The target is a GNAT-family acetyltransferase from Anaerostipes. Its binding site spans helices, strands and loops, mixing aromatic and aliphatic surfaces with charged side chains.

Target sequence: MEIRLLNEEDDIDAVCGIYAASWKSTYRGIIPQEFLDNIDKEKWREGIQNSELISLVMMNGEKMIGTASYCASRFISLKGFGEIVSLYLLPDYYGNGYGRQLLQAAVDGLAELGYTYVFLWVLEENMRARTFYEKFGFQNSGDCLTDHIGGKDLRELRYIYKIKSEV

Starting minibinder, 83 residues: GVEELKKELIELVRKDKSESGKEYIIEYIQQKEEISKELLKNLIEEMKKGKTFEEALEIYKNMGEDAKKLQALLELSAFKSQF

Predicted complex (target, then binder):
Amino acid sequence: MEIRLLNEEDDIDAVCGIYAASWKSTYRGIIPQEFLDNIDKEKWREGIQNSELISLVMMNGEKMIGTASYCASRFISLKGFGEIVSLYLLPDYYGNGYGRQLLQAAVDGLAELGYTYVFLWVLEENMRARTFYEKFGFQNSGDCLTDHIGGKDLRELRYIYKIKSEV
Amino acid sequence: GVEELKKELIELVRKDKSESGKEYIIEYIQQKEEISKELLKNLIEEMKKGKTFEEALEIYKNMGEDAKKLQALLELSAFKSQF
Repeated sequence: MEIRLLNEEDDIDAVCGIYAASWKSTYRGIIPQEFLDNIDKEKWREGIQNSELISLVMMNGEKMIGTASYCASRFISLKGFGEIVSLYLLPDYYGNGYGRQLLQAAVDGLAELGYTYVFLWVLEENMRARTFYEKFGFQNSGDCLTDHIGGKDLRELRYIYKIKSEV
Repeated sequence: GVEELKKELIELVRKDKSESGKEYIIEYIQQKEEISKELLKNLIEEMKKGKTFEEALEIYKNMGEDAKKLQALLELSAFKSQF
């Protein structure tokens, strides 16, 4: 397994495919099924190519099996925070510690950029993800927002992590 | 003034039923101290004609730093940090 930056030679269709496959699996029972069944994987292409977004890929040989993306905070009120905006694996690769490795790599990437605080948003109903981030050391900040996805209002919780610093 | 334009645009964005990350966009409009007055007016005008925020912004996407930031927020609106 190798985790590295997405580069110009990488197949962007493969990245979009990971997003689509992961959404269909992760959000079953949370996001409306008709929306999941009709995902246009091209919806992520422009964002993946946006210079403000940094993307990592996890490779199993020549096969891309996971991706994570991060950037500076999308909120002005959290200026100075780093933000993890995506973390996905192909469903067949769950349960092997790869998600934790990918999350650690994203946190390390934000640390290299000079951030000491990292946040992300997780759907309130996604208990697997909430448990995963909590075990890594993220904490539910108590802040929330409502997002409109597939015709349904869904509550997202803000989780915050302080990057361990030297003295 | 600028504050009245901000409030008007935010109201239009909240009513927009698009599946974009509206809270990031609303927060930017609210919090940006020196947001372009001309951009606000142009976006309001297009949305009153019935365009979504995304459609309106596409027309003015090259209109300065604020337009570029809002466009970036739209491009990133599809991203969720779920696992």

All structures and effects on binding described here come from computational prediction, not laboratory testing. Each variant mutates the incumbent, the best binder so far, and is compared with it.

## Variant 1: position 19

Binder Glu19 rests against target Phe35 and hydrogen-bonds to the Gly150 backbone. What does E19F do?

Result: The mutation is predicted to be beneficial and is carried forward. Phe19 has no consistent target partner, so the contacts do not explain the gain.

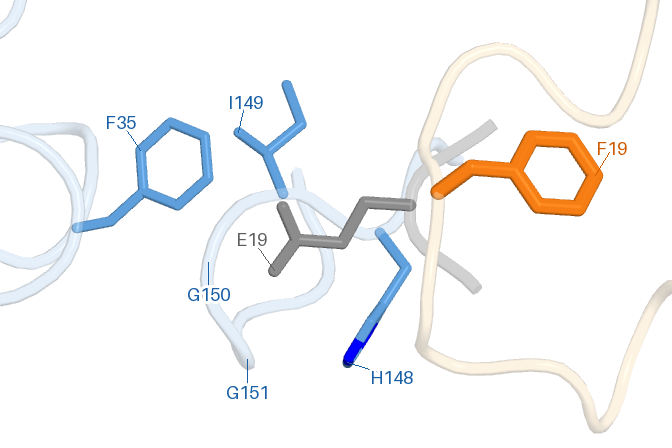
E19F near target Phe35 and Gly150, with the old side chain gray, the new one orange and target residues blue. Throughout, dashed lines are the polar contacts of just the one model drawn; the text follows the consensus of the predictions, so the two can differ.

## Variant 2: positions 72, 75 and 83

Binder Ala72 grazes target Glu52, Glu75 bonds to target Asn50 beside acidic Glu46, and Phe83 contacts target Leu87, Leu89, Gly99 and Phe132. How do A72T, E75I and F83Q fare?

Result: The predicted effect is positive, and all three join the incumbent. Thr72 meets Glu52, Ile75 lies against Glu46, and Gln83 retains Leu87 and Phe132. Relief of charge repulsion may contribute, but no mutation is tested alone.

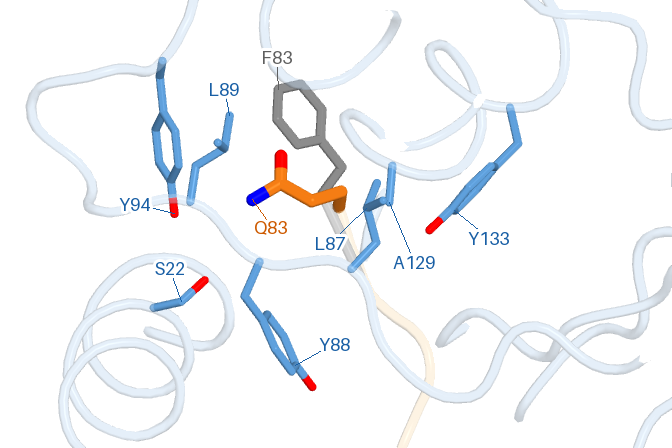
F83Q beside target Leu87, Tyr88 and Leu89.

## Variant 3: positions 20, 75 and 80

Binder Ser20 skims target Asp147, Ile75 contacts target Glu46, and Lys80 forms salt bridges with target Asp147 and Glu156. What follows from S20N, I75N and K80T?

Result: There is a predicted loss. Asn20 stays peripheral and Asn75 hydrogen-bonds to Glu46. Short Thr80 gives up both the bridges and packing against target Trp23 and Ile149, a plausible cost.

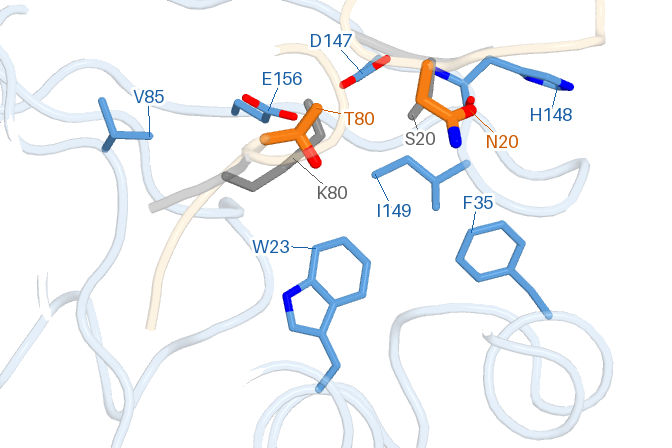
K80T and S20N near target Trp23, Asp147 and Glu156.

## Variant 4: positions 23, 27 and 79

Binder Glu23 touches target Phe75 and Leu145, Glu27 hydrogen-bonds to target Ile76 and Ser77, and Phe79 nestles among target Tyr19, Trp44 and Val85. What about E23Q, E27W and F79W?

Result: The predicted effect is strongly negative. The binder cannot be placed reliably, so its new contacts are unknown; two bulky tryptophans may be hard to accommodate.

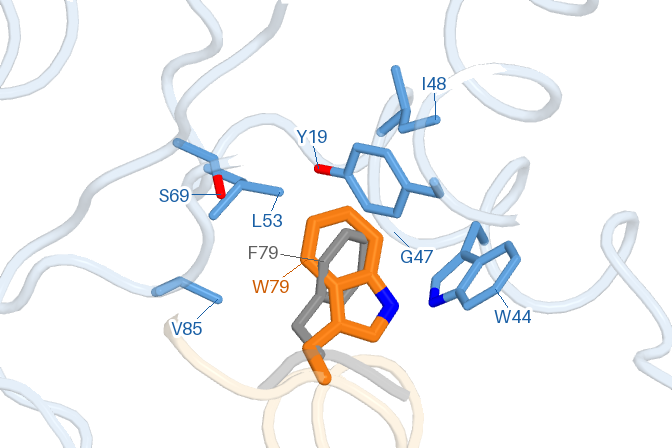
F79W with target Tyr19, Trp44 and Val85.

## Variant 5: position 82

In the binder's tail, Gln82 lies against target Tyr27 and Tyr88. Does Q82M matter?

Result: It is predicted to be neutral and is not kept. Met82 adds a backbone hydrogen bond to target Tyr133 but touches the same rings, suggesting that either flexible side chain serves.

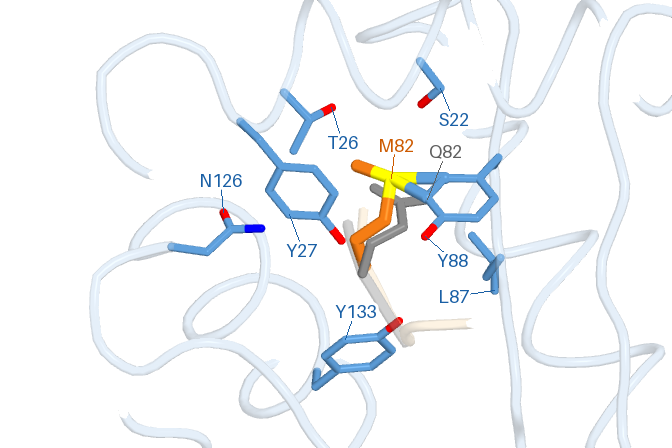
Q82M near target Tyr27, Tyr88 and Tyr133.

## Variant 6: position 80

Binder Lys80 pairs with target Asp147 and Glu156 while leaning on Trp23 and Ile149. How does K80Y compare?

Result: No real change is predicted, and lysine stays. Tyr80 keeps the Trp23 and Ile149 contacts and gains a backbone hydrogen bond with target Val85, perhaps offsetting the lost salt bridges.

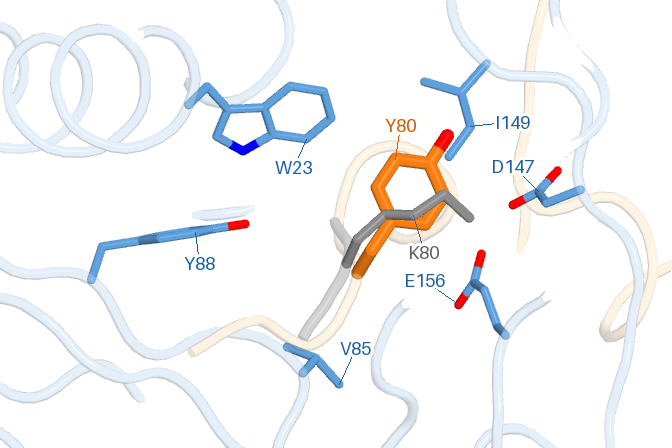
K80Y among target Trp23, Val85 and Ile149.

## Variant 7: positions 20, 79 and 82

Binder Ser20 hardly reaches the target, Phe79 fills a hydrophobic pocket, and Gln82 touches target Tyr27 and Tyr88. What comes of S20Y, F79V and Q82H?

Result: A predicted gain makes this the incumbent. Tyr20 settles against target Trp23, Phe35 and Ile149, Val79 keeps part of the pocket, and the His82 backbone bonds to target Asn126. The new aromatic packing is a likely contributor, though it is not isolated.

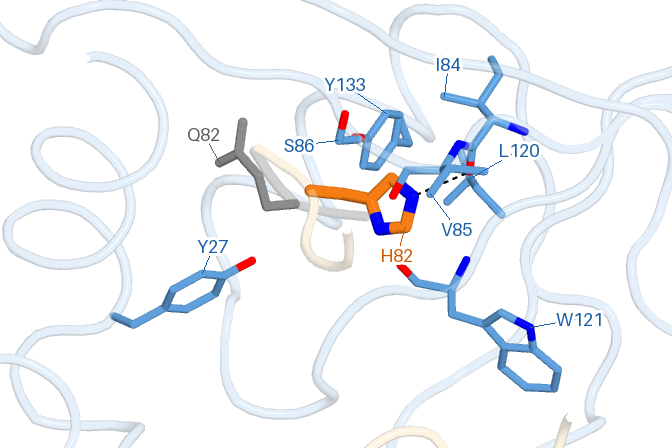
Q82H near target Tyr27, Trp121 and Tyr133.

## Variant 8: positions 20, 75 and 80

Binder Tyr20 now covers target Trp23 and Phe35, Ile75 meets target Glu46, and Lys80 bridges target Asp147 and Glu156. What do Y20A, I75M and K80H bring?

Result: Together they are predicted to be strongly deleterious. Ala20 contacts target Asp147 and His148 instead, Met75 makes little contact, and His80 replaces salt bridges with hydrogen bonds. Losing aromatic packing and charge pairing together may be responsible.

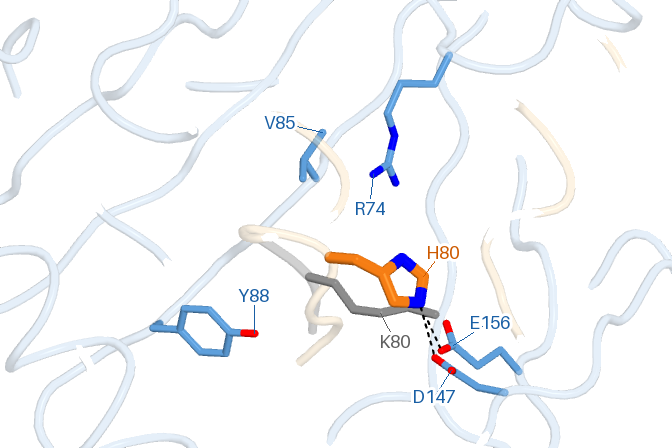
K80H beside target Asp147 and Glu156.

## Variant 9: positions 20, 81 and 83

Binder Tyr20 holds the aromatic patch, Ser81 brushes target Val85, and the Gln83 backbone bonds to target Tyr133. How do Y20Q, S81N and Q83F perform?

Result: The predicted effect is negative. All three new residues make only glancing contact, and the missing tyrosine ring is again a plausible cause.

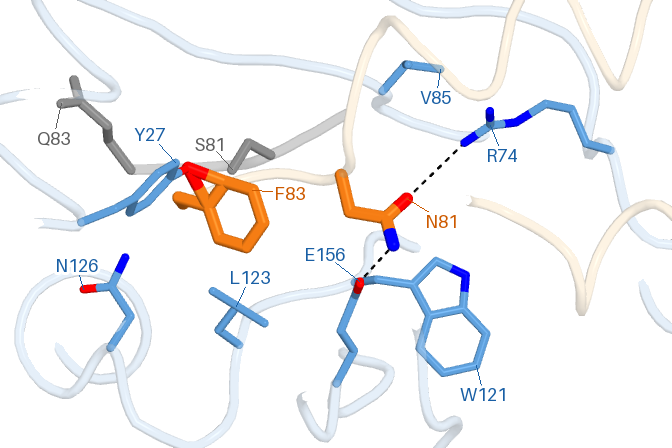
Q83F and S81N near target Tyr27, Trp121 and Asn126.

## Variant 10: positions 21, 27 and 73

The binder's Gly21 backbone bonds to target Asp147, Glu27 grips the target's Phe75–Ser77 loop, and Leu73 touches target Arg74. What happens with G21R, E27K and L73V?

Result: A large loss is predicted. Arg21 bridges target Asp147 and Glu156 but approaches positive Arg74, while Lys27 leaves the loop and Val73 scarcely reaches Arg74. The new bridges apparently cannot compensate.

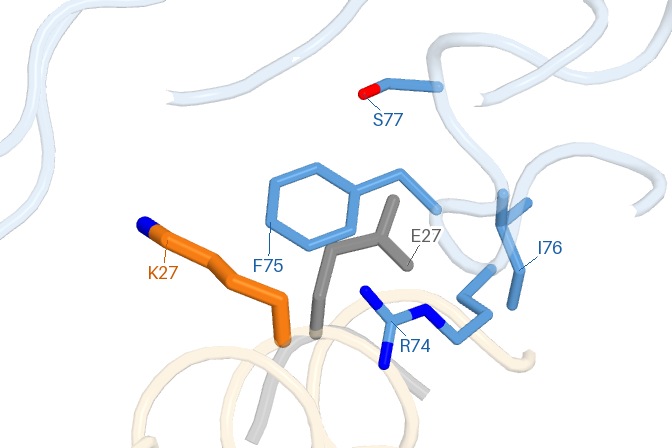
E27K beside target Phe75, Ile76 and Ser77.

## Variant 11: position 27

Binder Glu27 hydrogen-bonds to the target's Ile76 and Ser77 backbone and to the Ser77 side chain. What does E27F do alone?

Result: It is predicted to be strongly deleterious. Phe27 still touches target Phe75 but forms none of those bonds, suggesting that this loop needs a hydrogen-bond acceptor more than hydrophobic bulk.

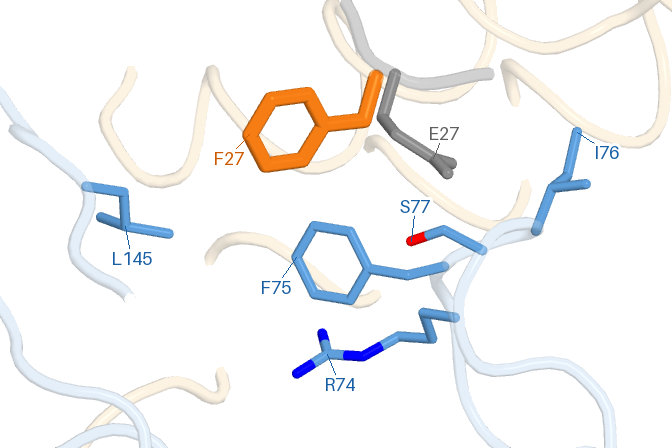
E27F with target Phe75, Ile76 and Ser77.

## Variant 12: positions 21, 75 and 76

Binder Gly21 bonds to target Asp147, Ile75 contacts target Glu46, and Leu76 sits among target Gly47, Asn50, Leu53 and Arg74. Where do G21N, I75K and L76H lead?

Result: The predicted loss is large. Asn21 preserves the backbone bond and Lys75 makes scant contact. His76 hydrogen-bonds to Asn50 but leaves Gly47 and Leu53, so a polar ring may suit this spot poorly.

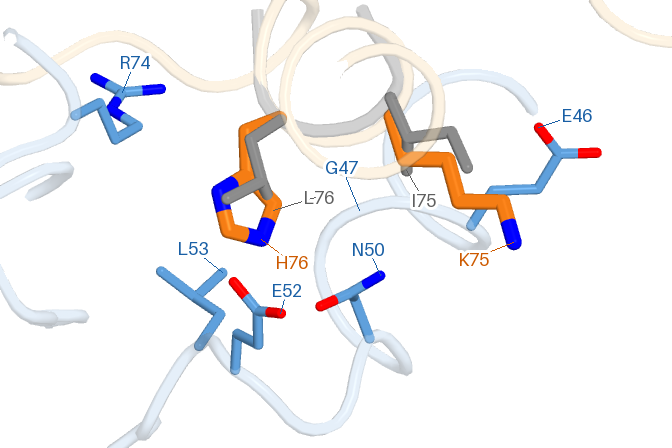
L76H and I75K near target Glu46, Asn50 and Leu53.

## Variant 13: positions 19, 79 and 80

Binder Phe19 grazes target His148, Val79 occupies the pocket, and Lys80 pairs with target Asp147 and Glu156. What about F19D, V79M and K80E?

Result: The combination is predicted to be deleterious. Asp19 remains marginal and Met79 reaches target Trp44 and Ile48. Glu80 faces two acids, and that repulsion probably outweighs any added packing.

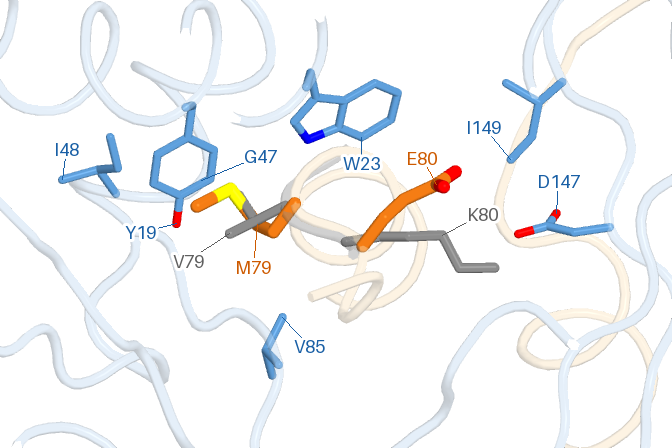
V79M and K80E near target Tyr19, Ile48 and Asp147.

## Variant 14: positions 20, 27 and 37

Binder Tyr20 covers the aromatic patch, Glu27 bonds to target Ile76 and Ser77, and Lys37 has no regular target partner. How do Y20S, E27D and K37E compare?

Result: Their predicted effect is negative. Asp27 keeps the hydrogen bonds but loses packing against Ile76, Ser20 uncovers the patch, and Glu37 remains unengaged. Reduced packing is the likely cost.

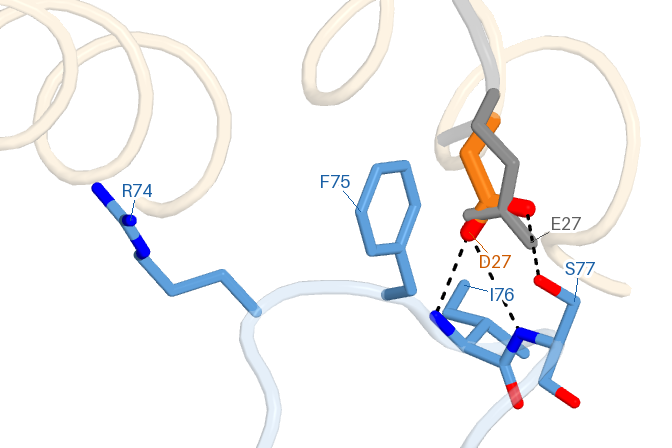
E27D beside target Ile76 and Ser77.

## Variant 15: positions 23, 28 and 32

Binder Glu23 touches target Leu145, while Tyr28 and Lys32 press against target Ile76. What follows from E23D, Y28V and K32G?

Result: This variant shows a large predicted loss. Asp23 retains Leu145, but Val28 and Gly32 hardly reach Ile76, and binder Gln31 loses it too. Exposing that hydrophobic side chain may explain the drop.

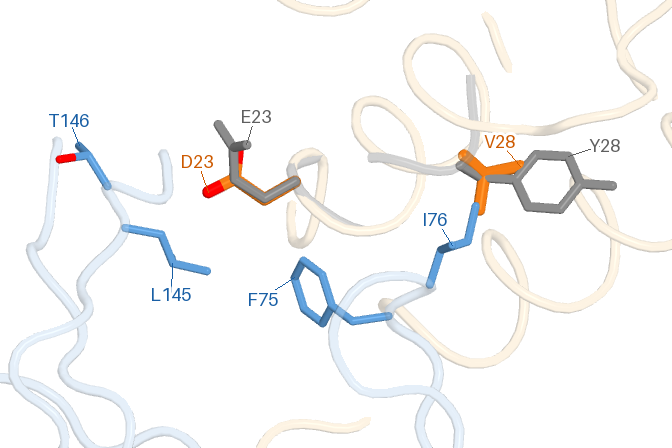
E23D and Y28V near target Phe75, Ile76 and Leu145.

## Variant 16: positions 72, 75 and 82

Binder Thr72 and Ile75 contact target Glu52 and Glu46 respectively, and the His82 backbone bonds to target Asn126. What do T72S, I75E and H82Q do?

Result: They are predicted to be neutral, so the incumbent stands. Ser72 and Glu75 hydrogen-bond to target Asn50, and Gln82 meets target Tyr27, Val122 and Leu123. These positions seem able to trade one set of contacts for another.

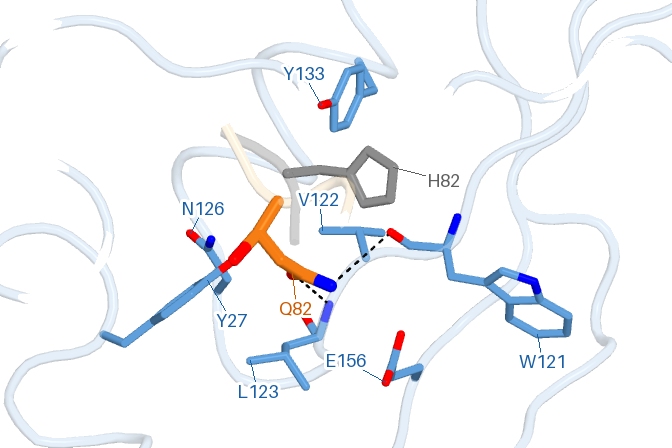
H82Q near target Tyr27, Val122 and Leu123.

## What does this target want from a binder?

Variant 7 is the best overall, with a large predicted gain over the start. It carries E19F, S20Y, A72T, E75I, F79V, Q82H and F83Q.

Final sequence: GVEELKKELIELVRKDKSFYGKEYIIEYIQQKEEISKELLKNLIEEMKKGKTFEEALEIYKNMGEDAKKLQTLLILSAVKSHQ

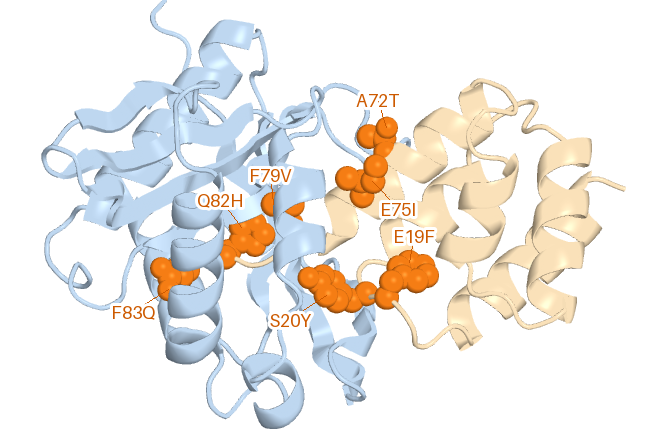
The final complex, with the target pale blue, the binder pale orange and side chains that differ from the start as orange spheres.

The predictions most clearly favor a hydrogen-bond acceptor at binder position 27, preferably glutamate, facing target Ile76 and Ser77. Combined mutations also suggest keeping binder Tyr20 against target Trp23 and Phe35, large side chains at 28 and 32 around target Ile76, and Leu76 against target Leu53. Binder Tyr24, never varied, hydrogen-bonds to target Arg74, Glu83 and Trp121.

In the binder's tail, the predictions favor valine or phenylalanine at 79 and lysine or tyrosine at 80, while position 82, like 72 and 75, appears tolerant. They disfavor aromatic or positive residues at 27, an acid at 80, a polar ring at 76 and smaller side chains at 20, 28 and 32, although among these only E27F is tested alone.